The starting design is a nanobody modelled against an acylphosphatase from Bacteroidota, lying across a helix and a neighbouring strand of the target.

Starting nanobody: QVQLQESGGGLVQPGGSLRLSCAASGTDSESEFMGWYRQAPGKERELVASIYTESYANYAESVEGRFTISRDNVKNTLYLQMNSLKPEDTAMYYCRDFEWQSWGQGTQVTVSS

Target: MNSLTRAGITVSGRVQGVGFRMWVKHQARSLDLSGFVRNCPDGSVYVEAEGGKEHVMQLISLCSTGPERSQVVDISYSFMPPTGTPEFIIR

Structure prediction before any mutation:
């Protein structure tokens, strides 16, 4: 039985309207992660990702630069208790 | 606490190369996620490259193919090899440890035409 890791991730910059949320969903699912991604009113993108720690950290690393059309200015993350979420969705 | 010290900046002609180093000390010998940022005068600080472990490097589009991030876990040192430098690469370059959210004091890179 593997322990779950969950992280909350905030990505700022030119990250909305560039396909960021769909891209994150694709990456997260390929890494067997659950959680969600959403746009924030302040223009940032917020992600929660849950699964194996290595894969959570790989997703964070990928989000630090984002997809081709984006320009990431900053990324931050913090760990939180897992929830047992079964899928990764766009919210 | 993690302390970060950048070095290797300088003045270089367009097309030239520099290698930046970031020596880490304190409790960061186990930090696995680090990166390089840069800030030009009057602009926001931007992420240039990041690396998770020694294996998973990511780059800003503006530097991909020209810059290479790497790390040496024995020396506890992060590197940025910068090739084919352009005037727009002129900036203060900062090392960051994302796990402890620490910053270095920066090293200046100037690419003069």
């Amino acid at each position: 039985m593997n322990s779950l890791t969950r992280a909350g991730i905030t990505v700022s910059g030119r990250v909305q309207g560039v396909g960021f949320r769909m891209w994150v969903k694709h990456q997260a699912r390929s890494l067997d992660l659950s959680g969600f991604v959403r746009n924030c009113p302040d223009g940032s993108v917020y992600v929660e990702a849950e699964g194996g720690k290595e894969h959570v950290m790989q997703l964070i690393s990928l989000c630090s630069t984002g997809p081709e059309r984006s320009q990431v200015v900053d990324i931050s993350y913090s760990f939180m208790p897992p929830t047992g979420t079964p899928e990764f969705i766009i919210r | 606490q993690v302390q970060l010290q950048e070095s290797g900046g300088g003045l270089v002609q367009p097309g030239g190369s520099l290698r930046l180093s970031c020596a880490a000390s304190g409790t960061d010998s186990e930090s696995e996620f680090m990166g390089w940022y840069r800030q030009a005068p009057g602009k926001e600080r931007e992420l240039v490259a990041s690396i998770y472990t020694e294996s998973y490097a990511n780059y800003a589009e503006s530097v991909e193919g020209r810059f290479t991030i790497s790390r040496d876990n024995v020396k506890n040192t992060l590197y940025l090899q910068m090739n084919s430098l352009k005037p727009e690469d002129t900036a203060m370059y900062y090392c960051r440890d994302f796990e402890w959210q620490s910053w270095g004091q920066g090293t200046q890179v100037t690419v003069s035409s």

Residues are numbered sequentially along each chain, not by an antibody scheme. Every pose and outcome here reflects how a structure predictor sees the interface, and none comes from an experiment.

In CDR1, binder Phe33 rests against target Met57, Ile60, Ser61 and Tyr77. CDR2 follows the helix, where binder Ser50, Tyr52 and Asn58 hydrogen-bond to target Ser64, Glu54 and Ser61, respectively. On the strand, target Asp74 takes a hydrogen bond from binder Tyr37 and a salt bridge from binder Arg96, while target Ile75 meets binder Phe98. All mutations below are in the binder, and each variant is compared with the reference, the best design so far.

What does p.Phe33Leu + p.Tyr56Phe do to the starting design?

The pair is predicted to be very helpful and becomes the reference. Leu33 keeps the contacts with target Met57, Ile60 and Ser61 but gives up Tyr77. In CDR2, Phe56 extends from target Gln58 to Ser61 and Leu62, perhaps because a ring without a hydroxyl better suits this partly nonpolar surface. Elsewhere, binder Glu32 gains a salt bridge to target Lys53 and framework Glu44 and Arg45 reach target Val73, while binder Asn58 loses some hold on the helix. Neither mutation can be credited alone.

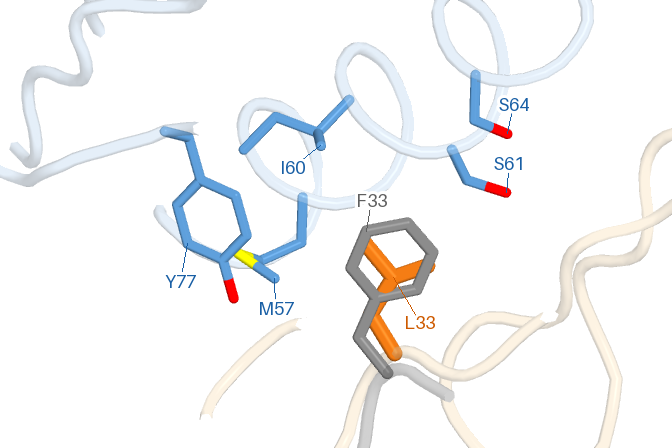
The p.Phe33Leu site, with the old side chain gray, the new one orange, and target Met57, Ile60, Ser61, Ser64 and Tyr77 blue. Each close-up shows one of several predicted models, with close polar atoms joined by dashes; some don't hold up in repeat predictions, and the text doesn't count them.

How does p.Glu99Asp, in CDR3, fare?

It is predicted to be very harmful. Glu99 only grazes target Tyr77, whereas the shorter Asp hydrogen-bonds to it. However, binder Leu33 loses target Met57, and binder Arg45 loses its bond to the backbone of target Val73. The new bond may come at the cost of fit elsewhere.

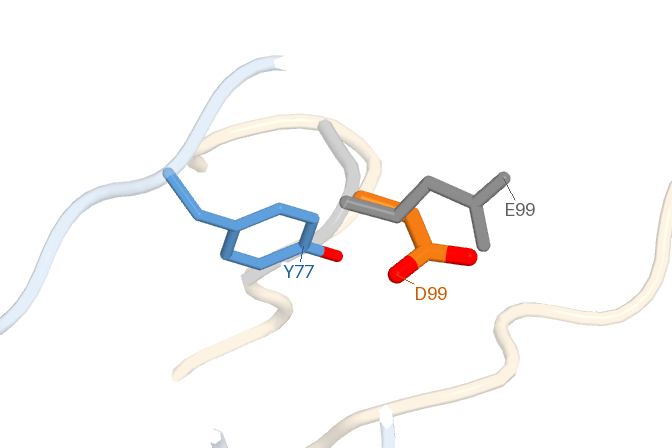
Mutation p.Glu99Asp beside target Tyr77.

What follows from the same shortening in CDR2, p.Glu54Asp?

This too is predicted to be strongly harmful, and the nanobody can no longer be placed reliably. Binder Glu54 has no stable contact with the target in the reference, so the contacts do not explain the result.

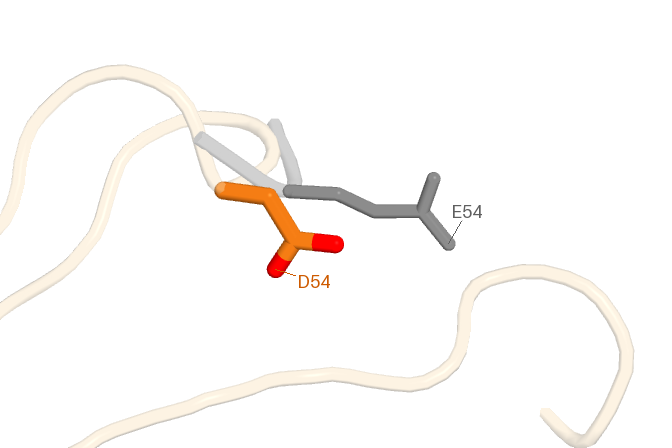
A close view of p.Glu54Asp in the binder.

What happens when p.Asn58Ala trims a CDR2 side chain?

The mutation is predicted to be helpful and is carried forward. Asn58 hydrogen-bonds to target Ser61 and touches Ser61 and Leu62. Ala keeps only the Leu62 contact, but neighbouring binder Tyr59 gains a backbone hydrogen bond to target Thr65, while binder Tyr52 leaves target Gln58. A methyl group plausibly suits the leucine and lets the backbone settle against the helix.

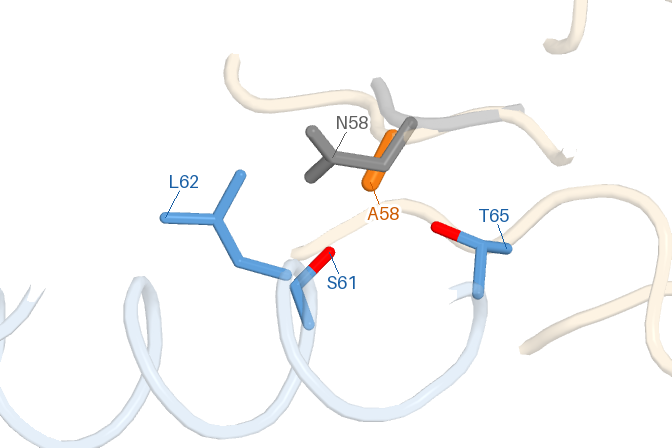
Mutation p.Asn58Ala with target Ser61, Leu62 and Thr65.

How does p.Tyr52Thr + p.Trp100Arg compare with this reference?

The combination is predicted to be harmful. Tyr52 lies against target Glu54 and Met57, and the smaller Thr reaches only Met57. CDR3 position 100 makes no lasting target contact as Trp or Arg. The cost could come from lost helix coverage or an indirect effect on CDR3, and this variant cannot separate them.

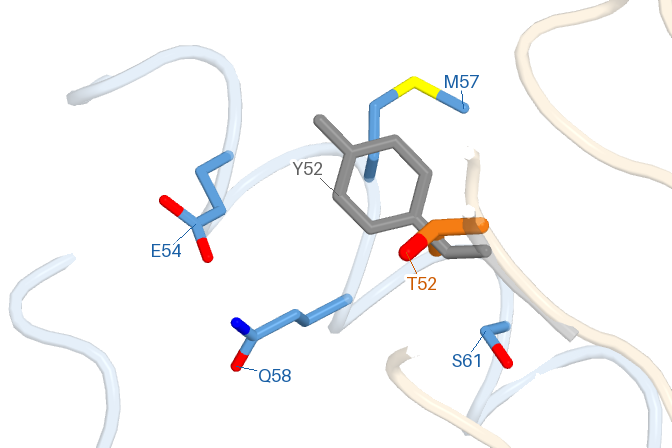
Mutation p.Tyr52Thr facing target Glu54, Met57, Gln58 and Ser61.

What is the effect of p.Glu30Thr + p.Glu99Asp?

Together they are predicted to be harmless but bring no gain, so the reference stays. CDR1 position 30 has no steady partner either way, and Asp99, like Glu, merely brushes target Tyr77. The earlier penalty for Asp99 does not appear, suggesting that its effect depends on the surrounding sequence.

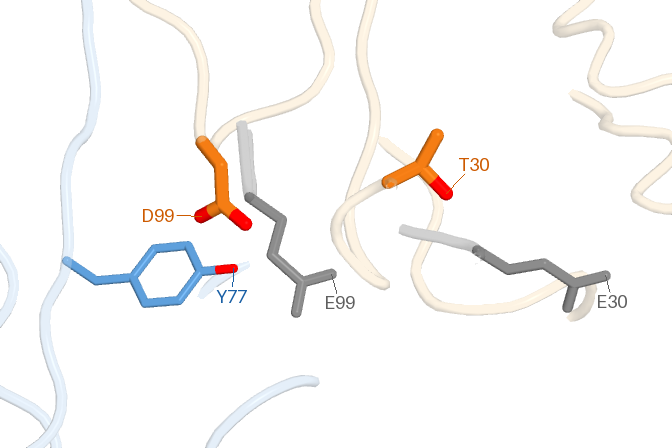
Mutations p.Glu30Thr + p.Glu99Asp, with target Tyr77.

What comes of placing an aromatic ring in CDR1 with p.Glu32Tyr?

The change is predicted to be very harmful. Glu32 forms a salt bridge with target Lys53, which neutral Tyr cannot reproduce, and the variant has no dependable pose. Loss of the charge pair is a likely cause, though the ring's bulk may also matter.

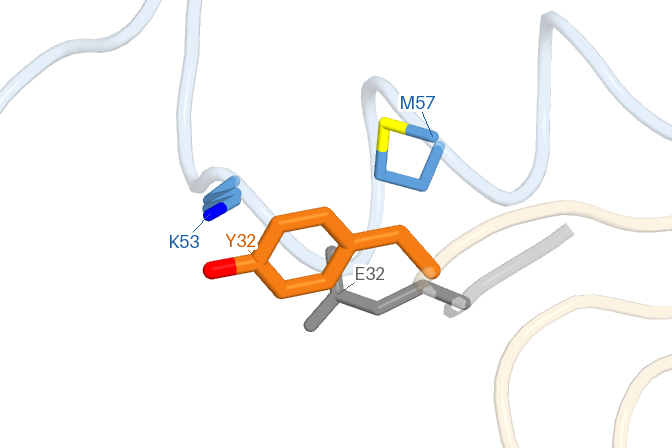
Mutation p.Glu32Tyr near target Lys53 and Met57.

How does the design respond to p.Ser55Gly + p.Glu99Asp?

This pairing is predicted to be severely harmful, leaving the binding position uncertain. In the reference, CDR2 Ser55 makes no consistent contact and binder Glu99 scarcely reaches target Tyr77, so lost contacts offer little explanation.

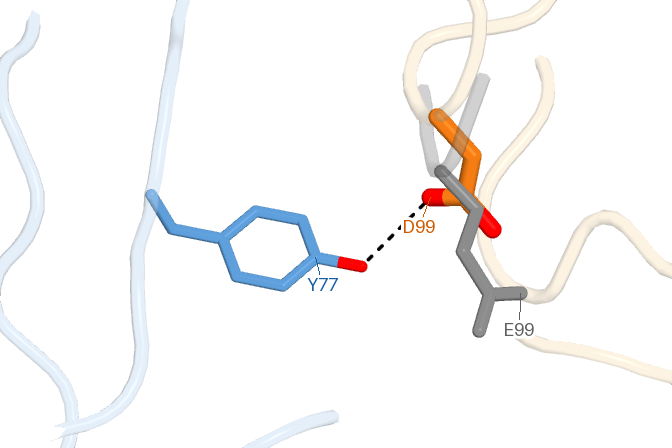
The p.Glu99Asp site and target Tyr77.

What about p.Phe56Ile + p.Glu99Gln?

These mutations are predicted to be very harmful, and no convincing pose emerges. Branched Ile may be unable to span target Gln58, Ser61 and Leu62 as the flat Phe56 ring does. Gln also removes a charge at binder position 99, so the blame cannot be assigned.

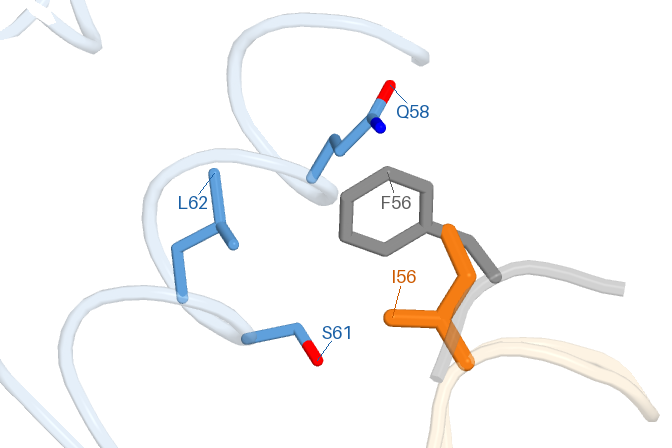
Mutation p.Phe56Ile with target Gln58, Ser61 and Leu62.

What does a positive charge in CDR2, from p.Thr53Arg, change?

It is predicted to be harmless, with no net benefit, and is not kept. Thr53 has no regular target partner. Arg forms a salt bridge with target Glu54 but also approaches the positive target Lys53, so attraction and repulsion may cancel.

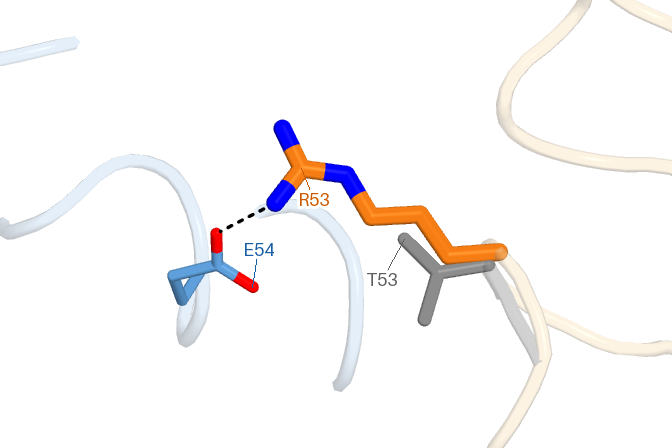
Mutation p.Thr53Arg beside target Glu54.

What does p.Glu30Thr do on its own?

Alone it is predicted to be neutral, and the reference is unchanged. Neither side chain engages the target steadily, which fits a position outside the interface.

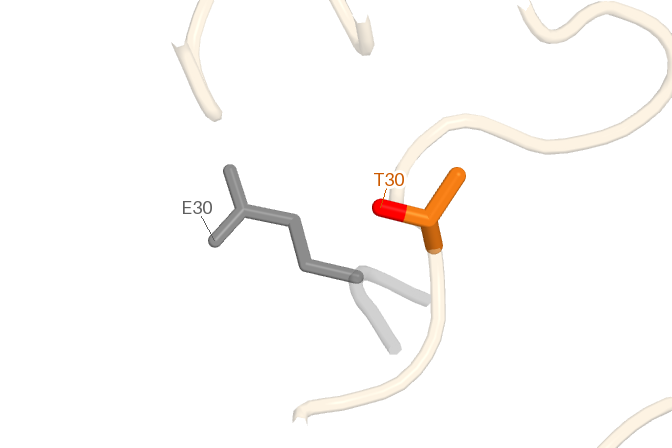
A close view of p.Glu30Thr in the binder.

Where does p.Tyr52Lys + p.Phe56Tyr leave the design?

The pair is predicted to be highly harmful, with no trustworthy placement on the target. Lys puts a charge where Tyr52 meets target Glu54 and the nonpolar Met57, while Tyr56 restores a hydroxyl to the ring that touches target Leu62. Added polarity at either site could disturb the fit.

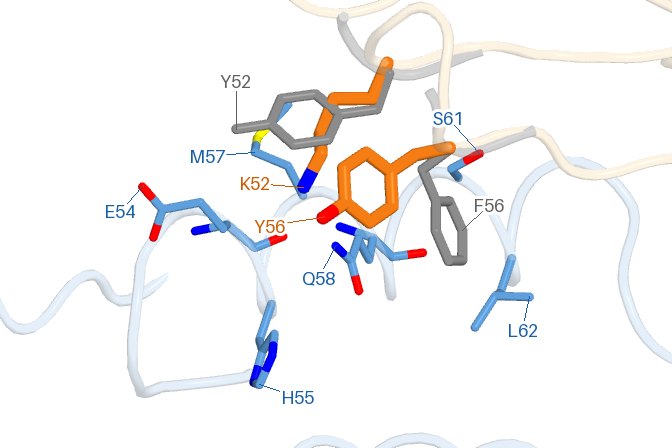
Variant p.Tyr52Lys + p.Phe56Tyr laid onto the reference pose, with target Glu54, Met57, Gln58, Ser61 and Leu62.

What results from combining p.Tyr52Thr + p.Ser55Gly?

The combination is predicted to be helpful and becomes the reference, although each mutation has appeared in a harmful pair. Thr52 again keeps target Met57 and releases target Glu54, and Gly55, like Ser, has no stable contact. Binder Glu32 now touches target Met57, binder Leu33 regains target Tyr77, and binder Glu54 comes near the like-charged target Glu54. A smaller side chain and a more flexible loop may together let the nanobody reseat, outweighing that repulsion.

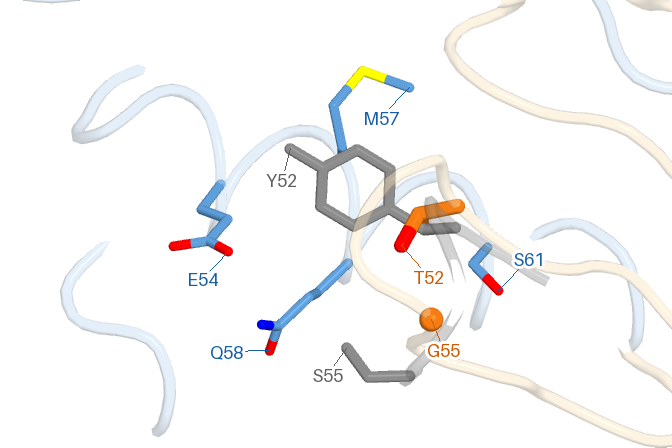
Mutations p.Tyr52Thr + p.Ser55Gly with target Glu54, Met57, Gln58 and Ser61.

How does p.Thr52Val + p.Glu54Asp measure up?

It is predicted to be harmless but no improvement, so it is set aside. Val is close to Thr in shape and keeps the contact with target Met57, suggesting that the hydroxyl is dispensable. Binder Asp54 trades side-chain contact with target Glu54 for a hydrogen bond to target Gln58, yet the negative charges remain close.

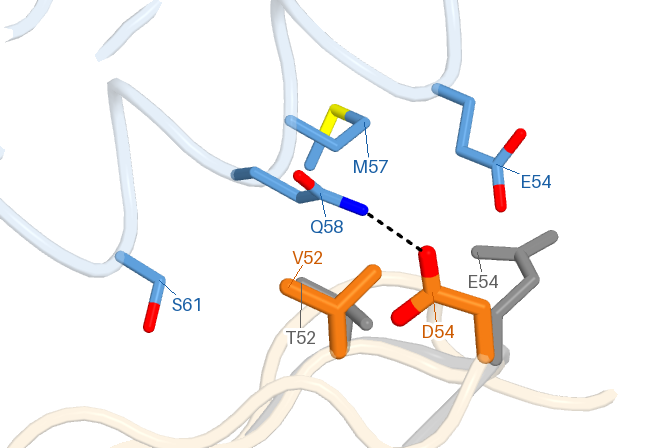
Mutations p.Thr52Val + p.Glu54Asp facing target Glu54, Met57, Gln58 and Ser61.

What happens with p.Leu33Tyr + p.Phe56Val?

The exchange is predicted to be very harmful, and the pose becomes unreliable. Tyr may crowd the space Leu33 occupies against target Ser61 and Tyr77, while Val is probably too short to cover target Gln58, Ser61 and Leu62. Either or both could be responsible.

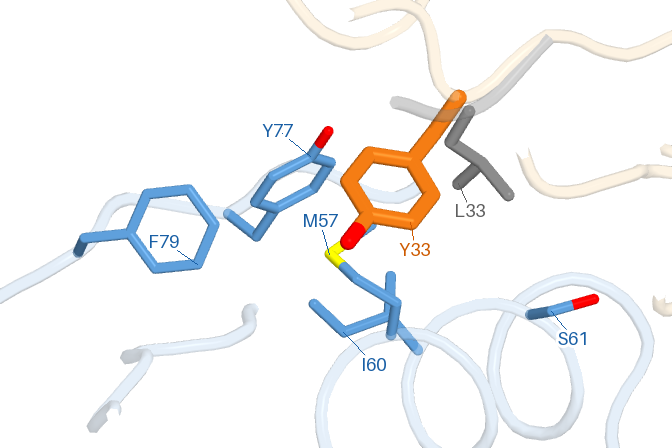
Mutation p.Leu33Tyr laid onto the reference pose, among target Met57, Ile60, Ser61, Tyr77 and Phe79.

How does p.Glu54Asp + p.Tyr59Trp turn out?

This CDR2 pair is predicted to be harmful. Binder Asp54 stays against the like-charged target Glu54, and Trp59 preserves the backbone hydrogen bond to target Thr65. With these contacts unchanged, the reason for the decline is unclear.

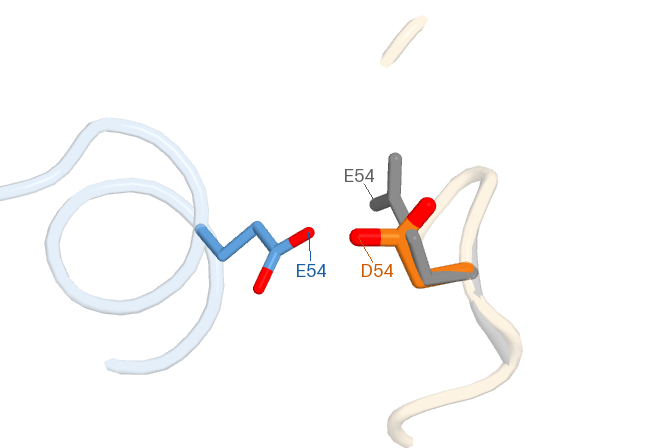
Binder mutation p.Glu54Asp beside target Glu54.

The best design overall carries p.Phe33Leu + p.Tyr52Thr + p.Ser55Gly + p.Tyr56Phe + p.Asn58Ala. It is predicted to be far better than the start, and its interface is modelled with confidence.

Final nanobody: QVQLQESGGGLVQPGGSLRLSCAASGTDSESELMGWYRQAPGKERELVASITTEGFAAYAESVEGRFTISRDNVKNTLYLQMNSLKPEDTAMYYCRDFEWQSWGQGTQVTVSS

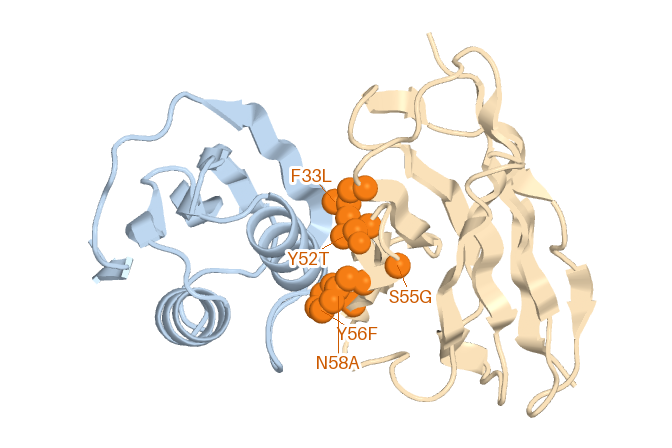
The whole final complex, with the target pale blue, the binder pale orange, and side chains that differ from the start as orange spheres.

Against this target, the predictions favor a binder that covers the helix from Met57 to Leu62 with well-sized, mostly nonpolar side chains: Leu at binder position 33, Phe at 56 and a small Ala at 58. A compact Thr at 52 is favored alongside Gly55, and Val appears tolerated there. Polar contacts surround this patch, with acidic binder Glu32 paired to target Lys53, binder Ser50 bonded to target Ser61 and Ser64, and the backbone of binder Tyr59 bonded to target Thr65. Along the strand, binder Tyr37 and Arg96 hold target Asp74, and binder Leu47, Arg45 and Phe98 meet target Val72, Val73 and Ile75, though no variant tests these positions.

The predictions argue against replacing binder Glu32 with Tyr and against the combinations that put Tyr at 33, Lys at 52, or Ile, Val or Tyr at 56. Shortening binder Glu54 or Glu99 to Asp is neutral at best and sometimes very harmful. An added hydrogen bond or salt bridge is not enough for a predicted gain, which seems to depend more on how the whole nanobody sits across helix and strand.